Antibody replacements at a thioredoxin surface

The target is thioredoxin from Berkelbacteria bacterium: MSHVTSVTDAEFSTKVLEASKTKPVVVDFWAEWCGPCVAMAPTLEAVSAQFSDQVSFYKHNVDEQPLSPQQYSVMSIPTLIFFKNGLPASQLVGLVEKETLIKQVEQLIG

The starting binder is an antibody Fv: VH: QVQLVQSGSELKKPGASVRISCKASGYTFTKYFINWVRQAPGQGLEWMGWIFVKKAKPTYAQAFTGRFVFSLDTSVNTAYLQINSLEAGDTAVYYCARTDNDMGLAILYWGQGTLVTVSS VL: QSALTQPPSASGSPGQSVTISCTGTSSDVESLDYVSWYQQHPGSAPKLIIYEVSKRLSGVPDRFSGSKSGNTASLTVSGLQAEDEADYYCSSVGNSDSLVFGGGTKLTVL

Structure prediction before any mutation:
């Protein structure tokens, strides 16, 4: 079972912003043509499984869903944005190591 | 069985063009990247770039942003590498290869290679 | 120049172990979590043996192992056999939507 599911522009306010007021949310902005995005997907799935009780993980396809990337000034992909209390709290831009991702998630949880 | 079958060797003069074909079978052609990799005689592997088949979107390594053109014919599941204005330094084996999405973009499937010889 | 540096050669006697290094030296390679290793015998296409640092492809003998520490990934070939004599390449995902190969290591079995 995948712990990283898709989120659309229409769903973003509910599944990301409102939901992050009770459980932090991580959003992976990606596209099918983005090699680094595809390479990072197994790492993101492993980390999401490790923290599934504490943090929700989504992926957001920037080709199909262009409004949220524009709203959050996503200028390159992959970009991970970490949401807490209805607001973006931090981000990681580019291909990241698993240990860096884990540390950022732990910081998000507090 | 996933297969990538390339066209045969080529002997060309400087200034000519060549087009190498890479016919894919045994999988959904549009789901993956096709890489092109060069290996000059006695040298290492050079990544030339890839093409994301679904969108026909090529990405070229910096050294290959001029005379090298990636293209597709999805009606026959075939990728192409065209090399224009051939130079002696283009003599090499050229591989097509499929990146695996679930393996960190590792390249599990390689074509057999096509030797291009550029000689006056 | 390659953003991944390998020694040009390595050698060992049958039954011994040899380790081949792959060091990231460029901002174009931001993570070694995505390192793959390829074996190439003369006249043949490269063959994938290790992916995502340490994951062995099905059918590859368990005497091939991969690891990383810091900015260096390593391929260890234990119990050397004559057929292990080949060229070995590391590769990784680059920052700019790219793959990178190391320069290759010629392994000689003495």
């Amino acid at each position: 079972m995948s712990h990283v599911t898709s989120v659309t522009d229409a769903e973003f306010s509910t599944k990301v912003l409102e939901a992050s007021k009770t459980k932090p949310v991580v959003v992976d902005f990606w596209a099918e043509w983005c090699g680094p995005c595809v390479a990072m997907a197994p790492t993101l799935e492993a980390v999401s499984a490790q923290f599934s009780d504490q943090v929700s993980f989504y992926k957001h396809n920037v080709d199909e869903q262009p409004l949220s990337p524009q709203q959050y000034s996503v200028m390159s992909i992959p970009t991970l944005i970490f949401f807490k209390n209805g607001l973006p709290a931090s981000q990681l831009v580019g291909l990241v190591e698993k240990e860096t991702l884990i540390k950022q998630v732990e910081q998000l949880i507090g | 069985q996933v297969q990538l079958v390339q066209s045969g060797s080529e002997l060309k003069k400087p200034g000519a063009s060549v087009r190498i074909s890479c016919k894919a079978s045994g999988y959904t052609f549009t789901k993956y990247f096709i890489n092109w990799v060069r290996q000059a005689p006695g040298q290492g592997l050079e990544w030339m770039g890839w093409i994301f088949v679904k969108k026909a979107k090529p990405t070229y390594a910096q050294a290959f942003t001029g005379r090298f053109v990636f293209s597709l014919d999805t009606s026959v599941n075939t990728a192409y590498l065209q090399i224009n204005s051939l130079e002696a330094g283009d003599t090499a084996v050229y591989y097509c290869a499929r990146t695996d999405n679930d393996m960190g973009l590792a390249i599990l499937y390689w074509g057999q290679g096509t030797l291009v010889t550029v000689s006056s | 120049q390659s953003a991944l540096t390998q020694p040009p050669s390595a050698s060992g006697s049958p039954g011994q172990s040899v380790t081949i290094s792959c060091t990231g030296t460029s901002s174009d390679v931001e993570s070694l979590d995505y390192v793959s290793w390829y074996q190439q015998h003369p006249g043949s296409a490269p063959k994938l043996i290790i992916y995502e640092v340490s994951k062995r492809l099905s059918g590859v003998p368990d005497r091939f192992s991969g690891s990383k520490s810091g900015n260096t990934a390593s391929l260890t070939v234990s119990g050397l056999q004559a057929e292990d004599e080949a060229d070995y390449y590391c590769s990784s995902v680059g920052n700019s939507d790219s793959l990178v190969f190391g320069g290759g290591t010629k392994l000689t079995v003495l």

Binder residues carry the prefix H: for the heavy chain or L: for the light chain, and target residues have no prefix. Numbering runs sequentially along each chain. Every structure and outcome here is a computed prediction, untested in the laboratory.

The site includes the target's loop residues E32, W33 and C34, the helical stretch from G35 to T43, and a second loop, G94 to E97, that leads into K98. At the start, the heavy chain lies against E32, W33, G35, V38 and A39. The light chain covers P36, part of the adjoining helix and the second loop. Each trial is made from the best design so far and compared with it.

Trial 1. Problem: How does the starting design respond to H:K57R/L:D28E, in CDR-H2 and CDR-L1?

Solution: The result is a predicted gain, and both replacements are carried forward. H:R57 lies against W33, as the lysine did, and either long cationic side chain can suit an aromatic face. L:28 stays acidic and has no lasting contact with the target in either form. The contacts do not explain the gain or show which replacement supplies it.

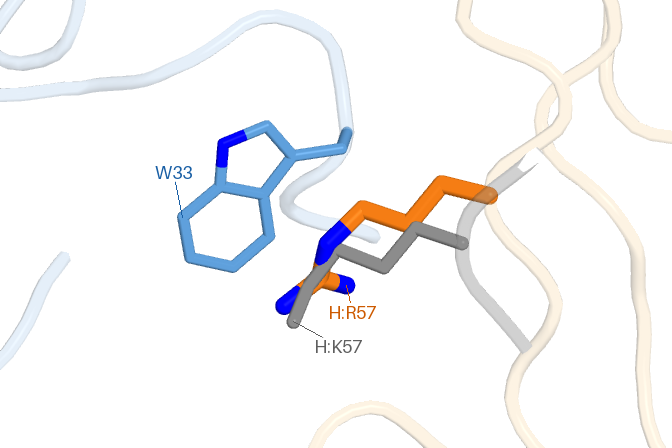
H:K57R beside W33, with the old side chain in gray, the new one in orange and the target's residues in blue. Only one of the repeated predictions is pictured each time, with dashes for its possible hydrogen bonds; the description keeps to bonds found in a majority of the models.

Trial 2. Problem: What follows from L:D97N/L:S98N, at neighboring positions in CDR-L3?

Solution: This pair brings a predicted gain and joins the best design so far. L:D97 touched P36 and hydrogen-bonded to the backbone of G35. L:N97 keeps both contacts, and also meets W33 and bonds to its backbone. An amide can donate as well as accept hydrogen bonds, which may suit this exposed backbone better than a carboxylate does. L:98 stays clear of the target, while L:Y34 loses its bond to the V96 backbone. L:N97 is the likelier contributor, though it is not tested alone.

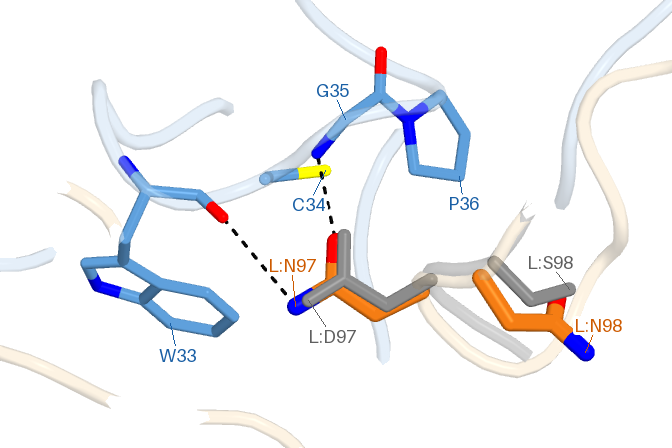
L:D97N/L:S98N with the target's W33, C34, G35 and P36.

Trial 3. Problem: What is the effect of H:F29D/H:R57K, in CDR-H1 and CDR-H2?

Solution: A large predicted loss rules the pair out. H:K57 still rests on W33, and neither residue at H:29 engages the target. Phenylalanine at this position usually points into the antibody and supports CDR-H1, so a charged aspartate may unsettle the loop. H:K31 gains a salt bridge to E32, but H:F33 leaves G35, L:Y34 loses its hydrogen bond to T43, and the framework residue L:K68 loses its salt bridge to E97. The damage may therefore be indirect.

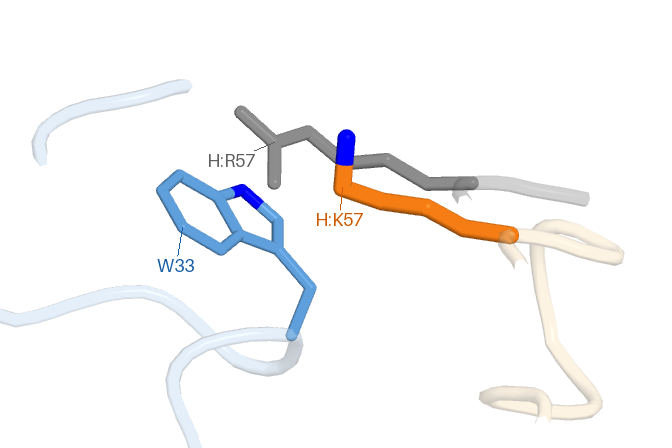
H:R57K beside the target's W33.

Trial 4. Problem: How does the design fare with H:F52M/L:E30D, in CDR-H2 and CDR-L1?

Solution: It suffers a large predicted loss, and neither replacement is kept. H:M52 reaches E32 and W33 just as the phenylalanine did, but a flexible chain may be a poor substitute for a flat ring against tryptophan. Nearby, H:K54 no longer packs against E32. L:30 only shifts from grazing E97 to grazing G94 and L95, so suspicion falls mainly on H:F52M.

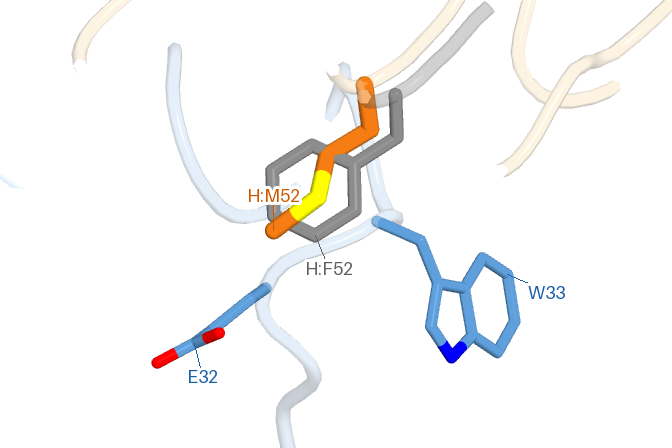
H:F52M with the target's E32 and W33.

Trial 5. Problem: What happens when H:R57K/L:V93Y alters CDR-H2 and CDR-L3 together?

Solution: The prediction is a large loss, so the best design so far stands. H:57 keeps its contact with W33. L:V93 sat against P36 and L95, and the much larger tyrosine adds A39. At V38, H:L105 gains contact while H:N101 loses it. The ring may be displacing its neighbors in a space better fitted to valine, so that touching more of the target does not give a better fit.

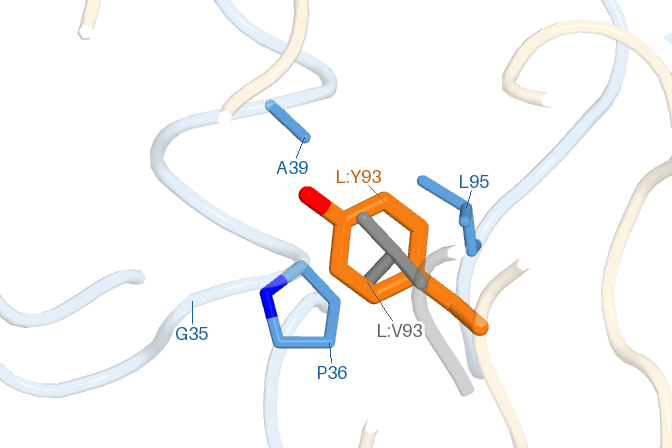
L:V93Y with the target's G35, P36, A39 and L95.

Trial 6. Problem: Where does the light-chain combination L:D33Y/L:V93I/L:N97D leave the design?

Solution: It gives a predicted loss and is set aside. L:Y33 still touches E97 and removes the aspartate's like-charge pairing with it, but gives up the hydrogen bond to the K98 backbone. L:I93 meets P36 and L95 as valine did. L:D97 loses both the packing against W33 and the bond to its backbone, reversing what trial 2 added. The lost backbone bonds plausibly outweigh any relief of repulsion, although the replacements cannot be judged separately.

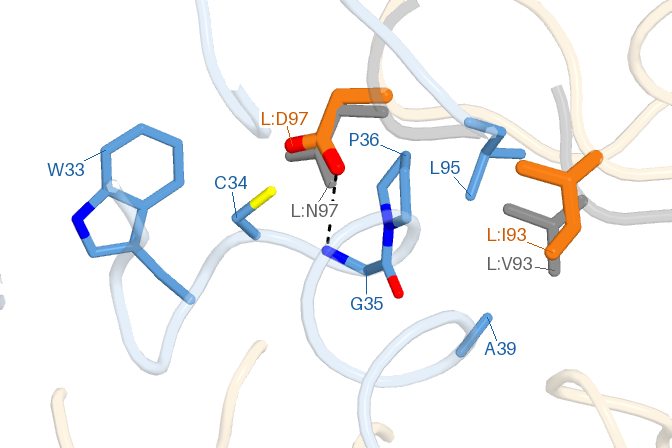
L:N97D/L:V93I with the target's W33, G35, P36, A39 and L95.

Trial 7. Problem: What comes of H:R57K/H:D102E/L:V53A, in CDR-H2, CDR-H3 and CDR-L2?

Solution: Together they yield a predicted gain, and all are carried forward. H:K57 stays on W33. H:D102 had no lasting target contact, whereas the longer glutamate just brushes P42. L:53 remains away from the target. Elsewhere, L:Y34 recovers its bond to the V96 backbone and L:V93 loses touch with L95. These small shifts do not single out a cause. Since H:R57K appears in a gain here, its partners are the likelier sources of the losses in trials 3 and 5.

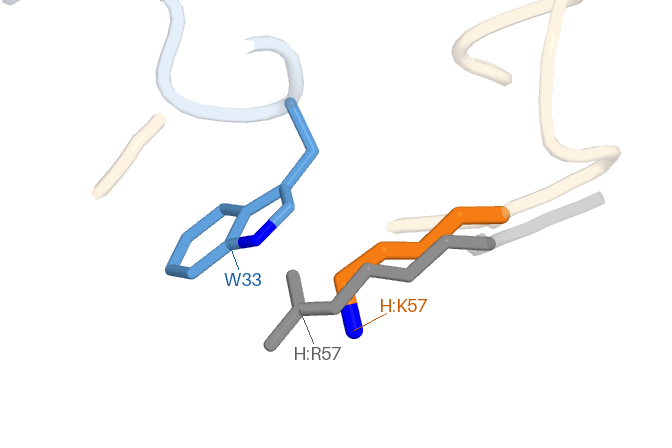
H:R57K next to the target's W33.

Trial 8. Problem: How does H:P58T/L:E30G, in CDR-H2 and CDR-L1, compare with the best design so far?

Solution: The prediction is essentially unchanged, and the pair is not adopted. H:58 does not engage the target as proline or threonine. L:E30 only grazed E97, and the glycine only grazes L95. L:S31 picks up V96 and L:V93 returns to L95, while L:Y34 drops its bond to V96. Both replaced side chains seem peripheral to the interface.

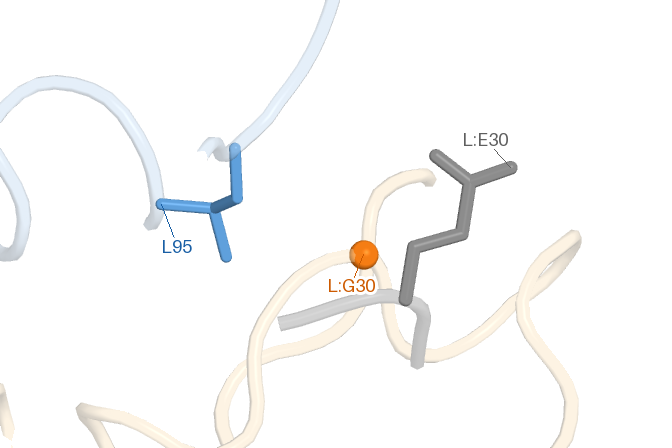
L:E30G near the target's L95.

Trial 9. Problem: What does H:P58T/L:S96N do, with its second replacement in CDR-L3?

Solution: There is no appreciable predicted change, so the best design so far stays. Neither position makes a lasting target contact before or after. A salt bridge appears between H:K55 and D63, and L:V93 reaches A39, without evident benefit. A salt bridge at the rim may be worth little because water already solvates both charges well.

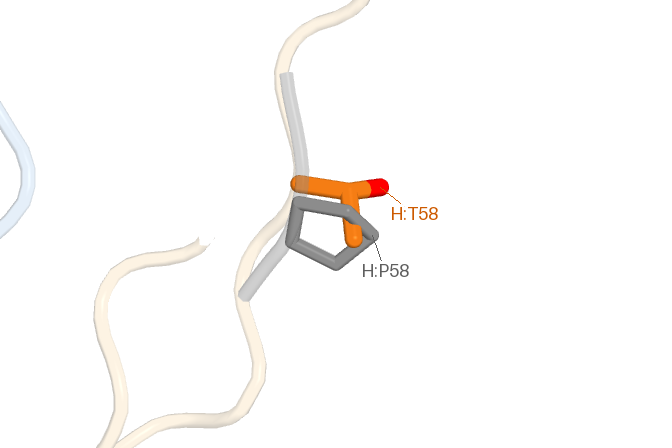
H:P58T, with no target residue close enough to be drawn.

Trial 10. Problem: What is the outcome of L:V93Y/L:N95T, both in CDR-L3?

Solution: A predicted loss follows, and the pair is dropped. Valine at L:93 touched P36, and tyrosine extends to A39 and L95 as well. As in trial 5, H:L105 gains V38 while H:N101 loses it, and this time L:N97 also leaves P36. The repetition supports the idea that the ring crowds the site. However, L:T95 also forfeits the hydrogen bond that L:N95 made to the target's L95 backbone, so either replacement could be responsible.

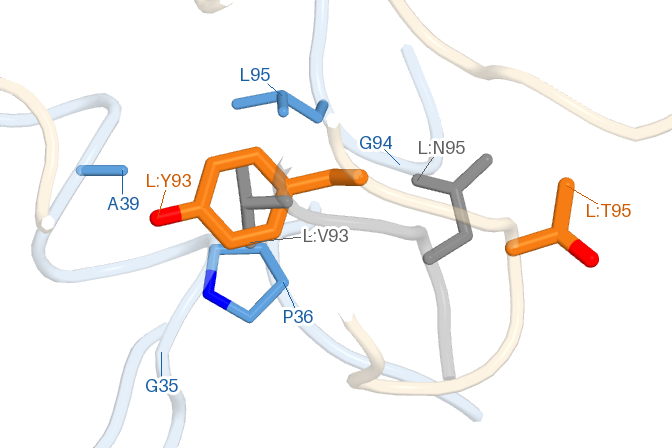
L:V93Y/L:N95T with the target's G35, P36, A39, G94 and L95.

Trial 11. Problem: How does the design respond to H:F33L/H:F52L, in CDR-H1 and CDR-H2?

Solution: The predicted loss is large, and both phenylalanines stay. H:F33 lay against W33 and G35, and H:F52 against E32 and W33. With the leucines, the antibody cannot be placed reliably on the target, so their contacts are unknown. Leucine keeps the hydrophobicity but lacks a broad, flat face, suggesting that ring shape matters around W33 at one or both positions.

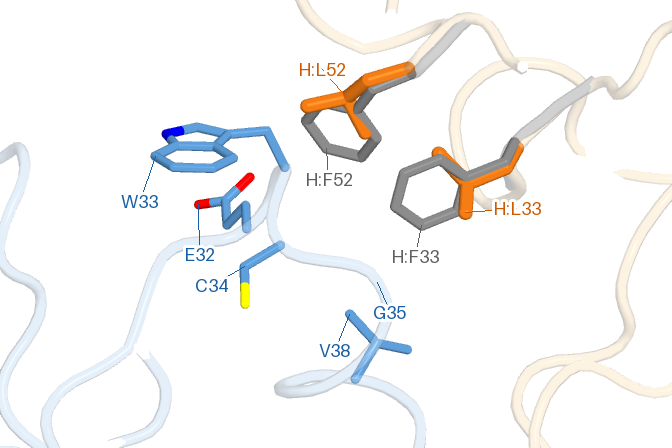
H:F33L/H:F52L laid onto the earlier design's pose, with the target's E32, W33, C34, G35 and V38.

Trial 12. Problem: What results from H:L105G/L:N95T, in CDR-H3 and CDR-L3?

Solution: This variant is discarded after a large predicted loss. H:L105 covered G35 and A39, small residues that let a hydrophobic side chain come close to the helix. Glycine scarcely reaches A39, probably leaving a gap and loosening the loop. L:T95 again lacks the bond to the L95 backbone, and L:Y34 loses its bond to T43. The loss is greater than with L:N95T in trial 10, which hints at a role for the leucine without isolating it.

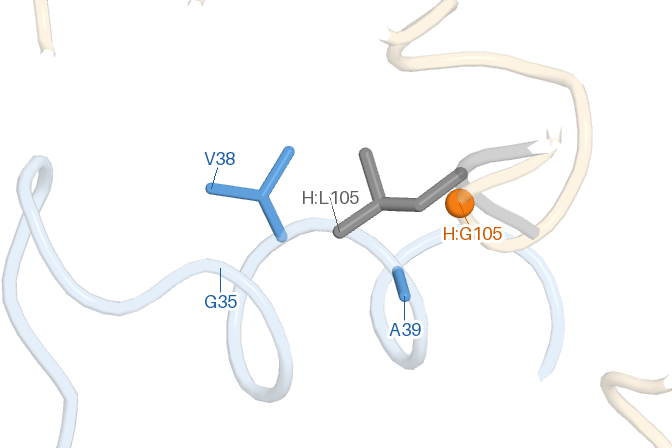
H:L105G with the target's G35, V38 and A39.

Trial 13. Problem: What is the effect of H:Y32H/H:P58T/L:E30G, which adds a CDR-H1 replacement to the pair from trial 8?

Solution: The design comes out about level in the prediction, and nothing is carried forward. H:32 and H:58 make no lasting target contact in either form. L:G30 again brushes L95, and L:Y34 again loses its bond to V96. Comparison with trial 8 suggests that histidine is tolerated at H:32, and that the V96 bond can go at little cost.

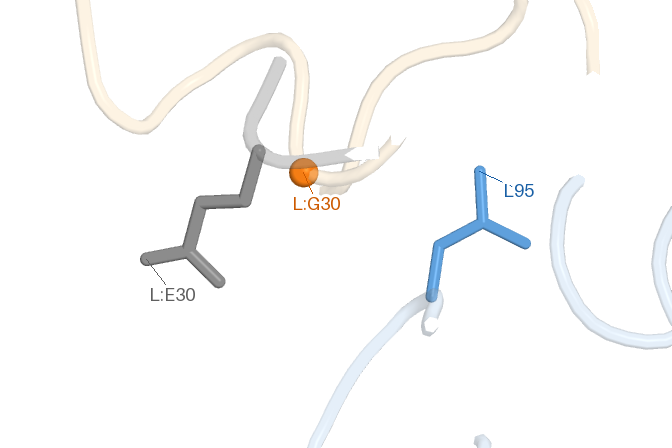
L:E30G close to the target's L95.

Trial 14. Problem: How does H:F52N/L:Y34H fare, in CDR-H2 and CDR-L1?

Solution: It produces a large predicted loss and is not kept. H:F52 lay on E32 and W33. L:Y34 spanned A39, M40 and L95 while hydrogen-bonding to T43 and the V96 backbone. The variant's position on the target is too uncertain to assign new contacts. Asparagine lacks the ring, and histidine is shorter and more polar than tyrosine, so both sides of the interface may be weakened at once.

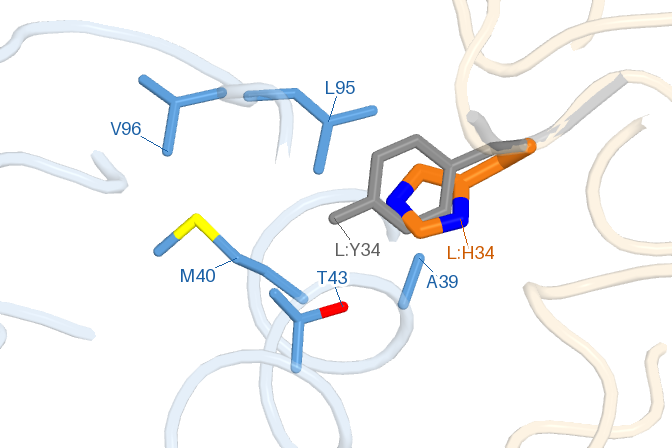
L:Y34H laid onto the earlier design's pose, with the target's A39, M40, T43, L95 and V96.

Trial 15. Problem: What happens with H:F33Y/H:F52Y/L:Y34F, which adds hydroxyls to heavy-chain rings and removes one from a light-chain ring?

Solution: The outcome is a large predicted loss, leaving the best design so far in place. Both new tyrosines retain the phenylalanines' packing. H:Y33 adds hydrogen bonds to the backbone from E32 through G35, and H:Y52 bonds to E32. L:F34 keeps A39 and L95 but loses M40 and the bonds to T43 and V96, while L:N95 loses its backbone bond. The L:Y34 hydroxyl may matter more than the new ones, or burying those may cost more than their bonds return. This trial cannot distinguish the two.

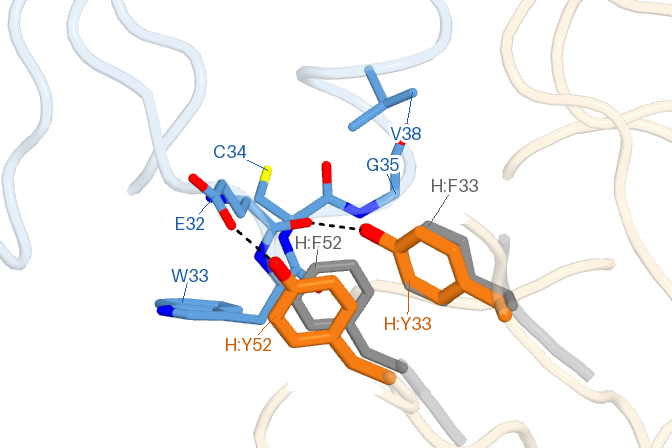
H:F33Y/H:F52Y with the target's E32, W33, C34, G35 and V38.

Trial 16. Problem: What follows from H:L105Y/L:N97V, in CDR-H3 and CDR-L3?

Solution: A large predicted loss excludes this pair. H:L105 fitted against G35 and A39, while L:N97 touched P36 and bonded to the backbone of W33 and G35. No dependable binding arrangement emerges for the variant. Tyrosine may be too bulky against the helix, and a valine side chain cannot form hydrogen bonds. Taken with trial 12, this suggests that H:105 suits a medium-sized hydrophobic residue.

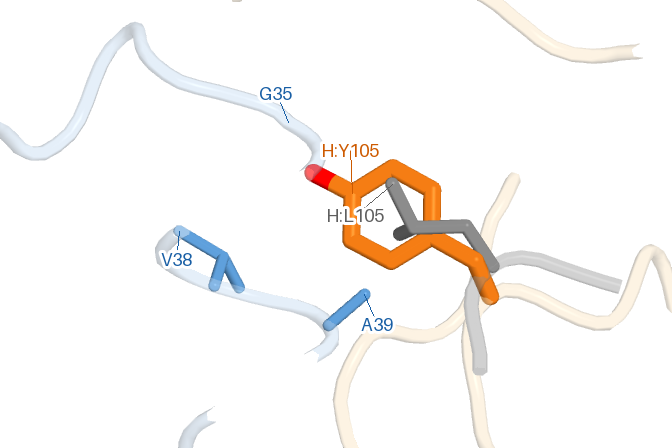
H:L105Y with the target's G35, V38 and A39.

The overall best is the design from trial 7, a large predicted gain over the start with a confidently modelled interface. It carries H:D102E/L:D28E/L:V53A/L:D97N/L:S98N, with H:57 back at its original lysine.

Its sequences are: VH: QVQLVQSGSELKKPGASVRISCKASGYTFTKYFINWVRQAPGQGLEWMGWIFVKKAKPTYAQAFTGRFVFSLDTSVNTAYLQINSLEAGDTAVYYCARTDNEMGLAILYWGQGTLVTVSS VL: QSALTQPPSASGSPGQSVTISCTGTSSEVESLDYVSWYQQHPGSAPKLIIYEASKRLSGVPDRFSGSKSGNTASLTVSGLQAEDEADYYCSSVGNSNNLVFGGGTKLTVL

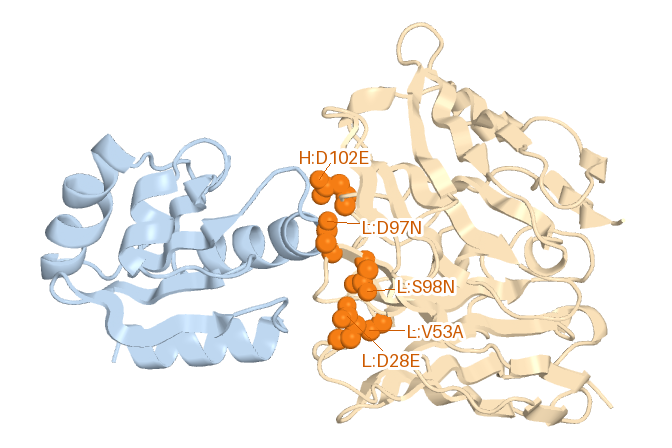
The whole final complex, with the target in pale blue, the binder in pale orange and the side chains that differ from the start as orange spheres.

What this target wants from a binder is inferred from combined replacements, so each preference is provisional. Around W33, the predictions favor phenylalanine at H:33 and H:52, with lysine or arginine at H:57. H:W50 on G35 and the H:K54 salt bridge to E32 complete this patch, although neither residue was varied. Along the helix, they favor leucine at H:105, a compact valine at L:93, and tyrosine at L:34, whose ring covers A39, M40 and L95 while its hydroxyl reaches T43.

The predictions also favor polar side chains that meet the target's exposed backbone: L:N97 at W33 and G35, L:N95 at L95, and L:D33 at K98. There appears to be room for variation at H:32, H:58, L:30 and L:96. They disfavor designs that lose the rings beside W33, enlarge L:93, make H:105 much smaller or larger, strip the hydroxyl from L:Y34, or put a charge at H:29. Added contacts appear to offer little when they come at the expense of this existing fit.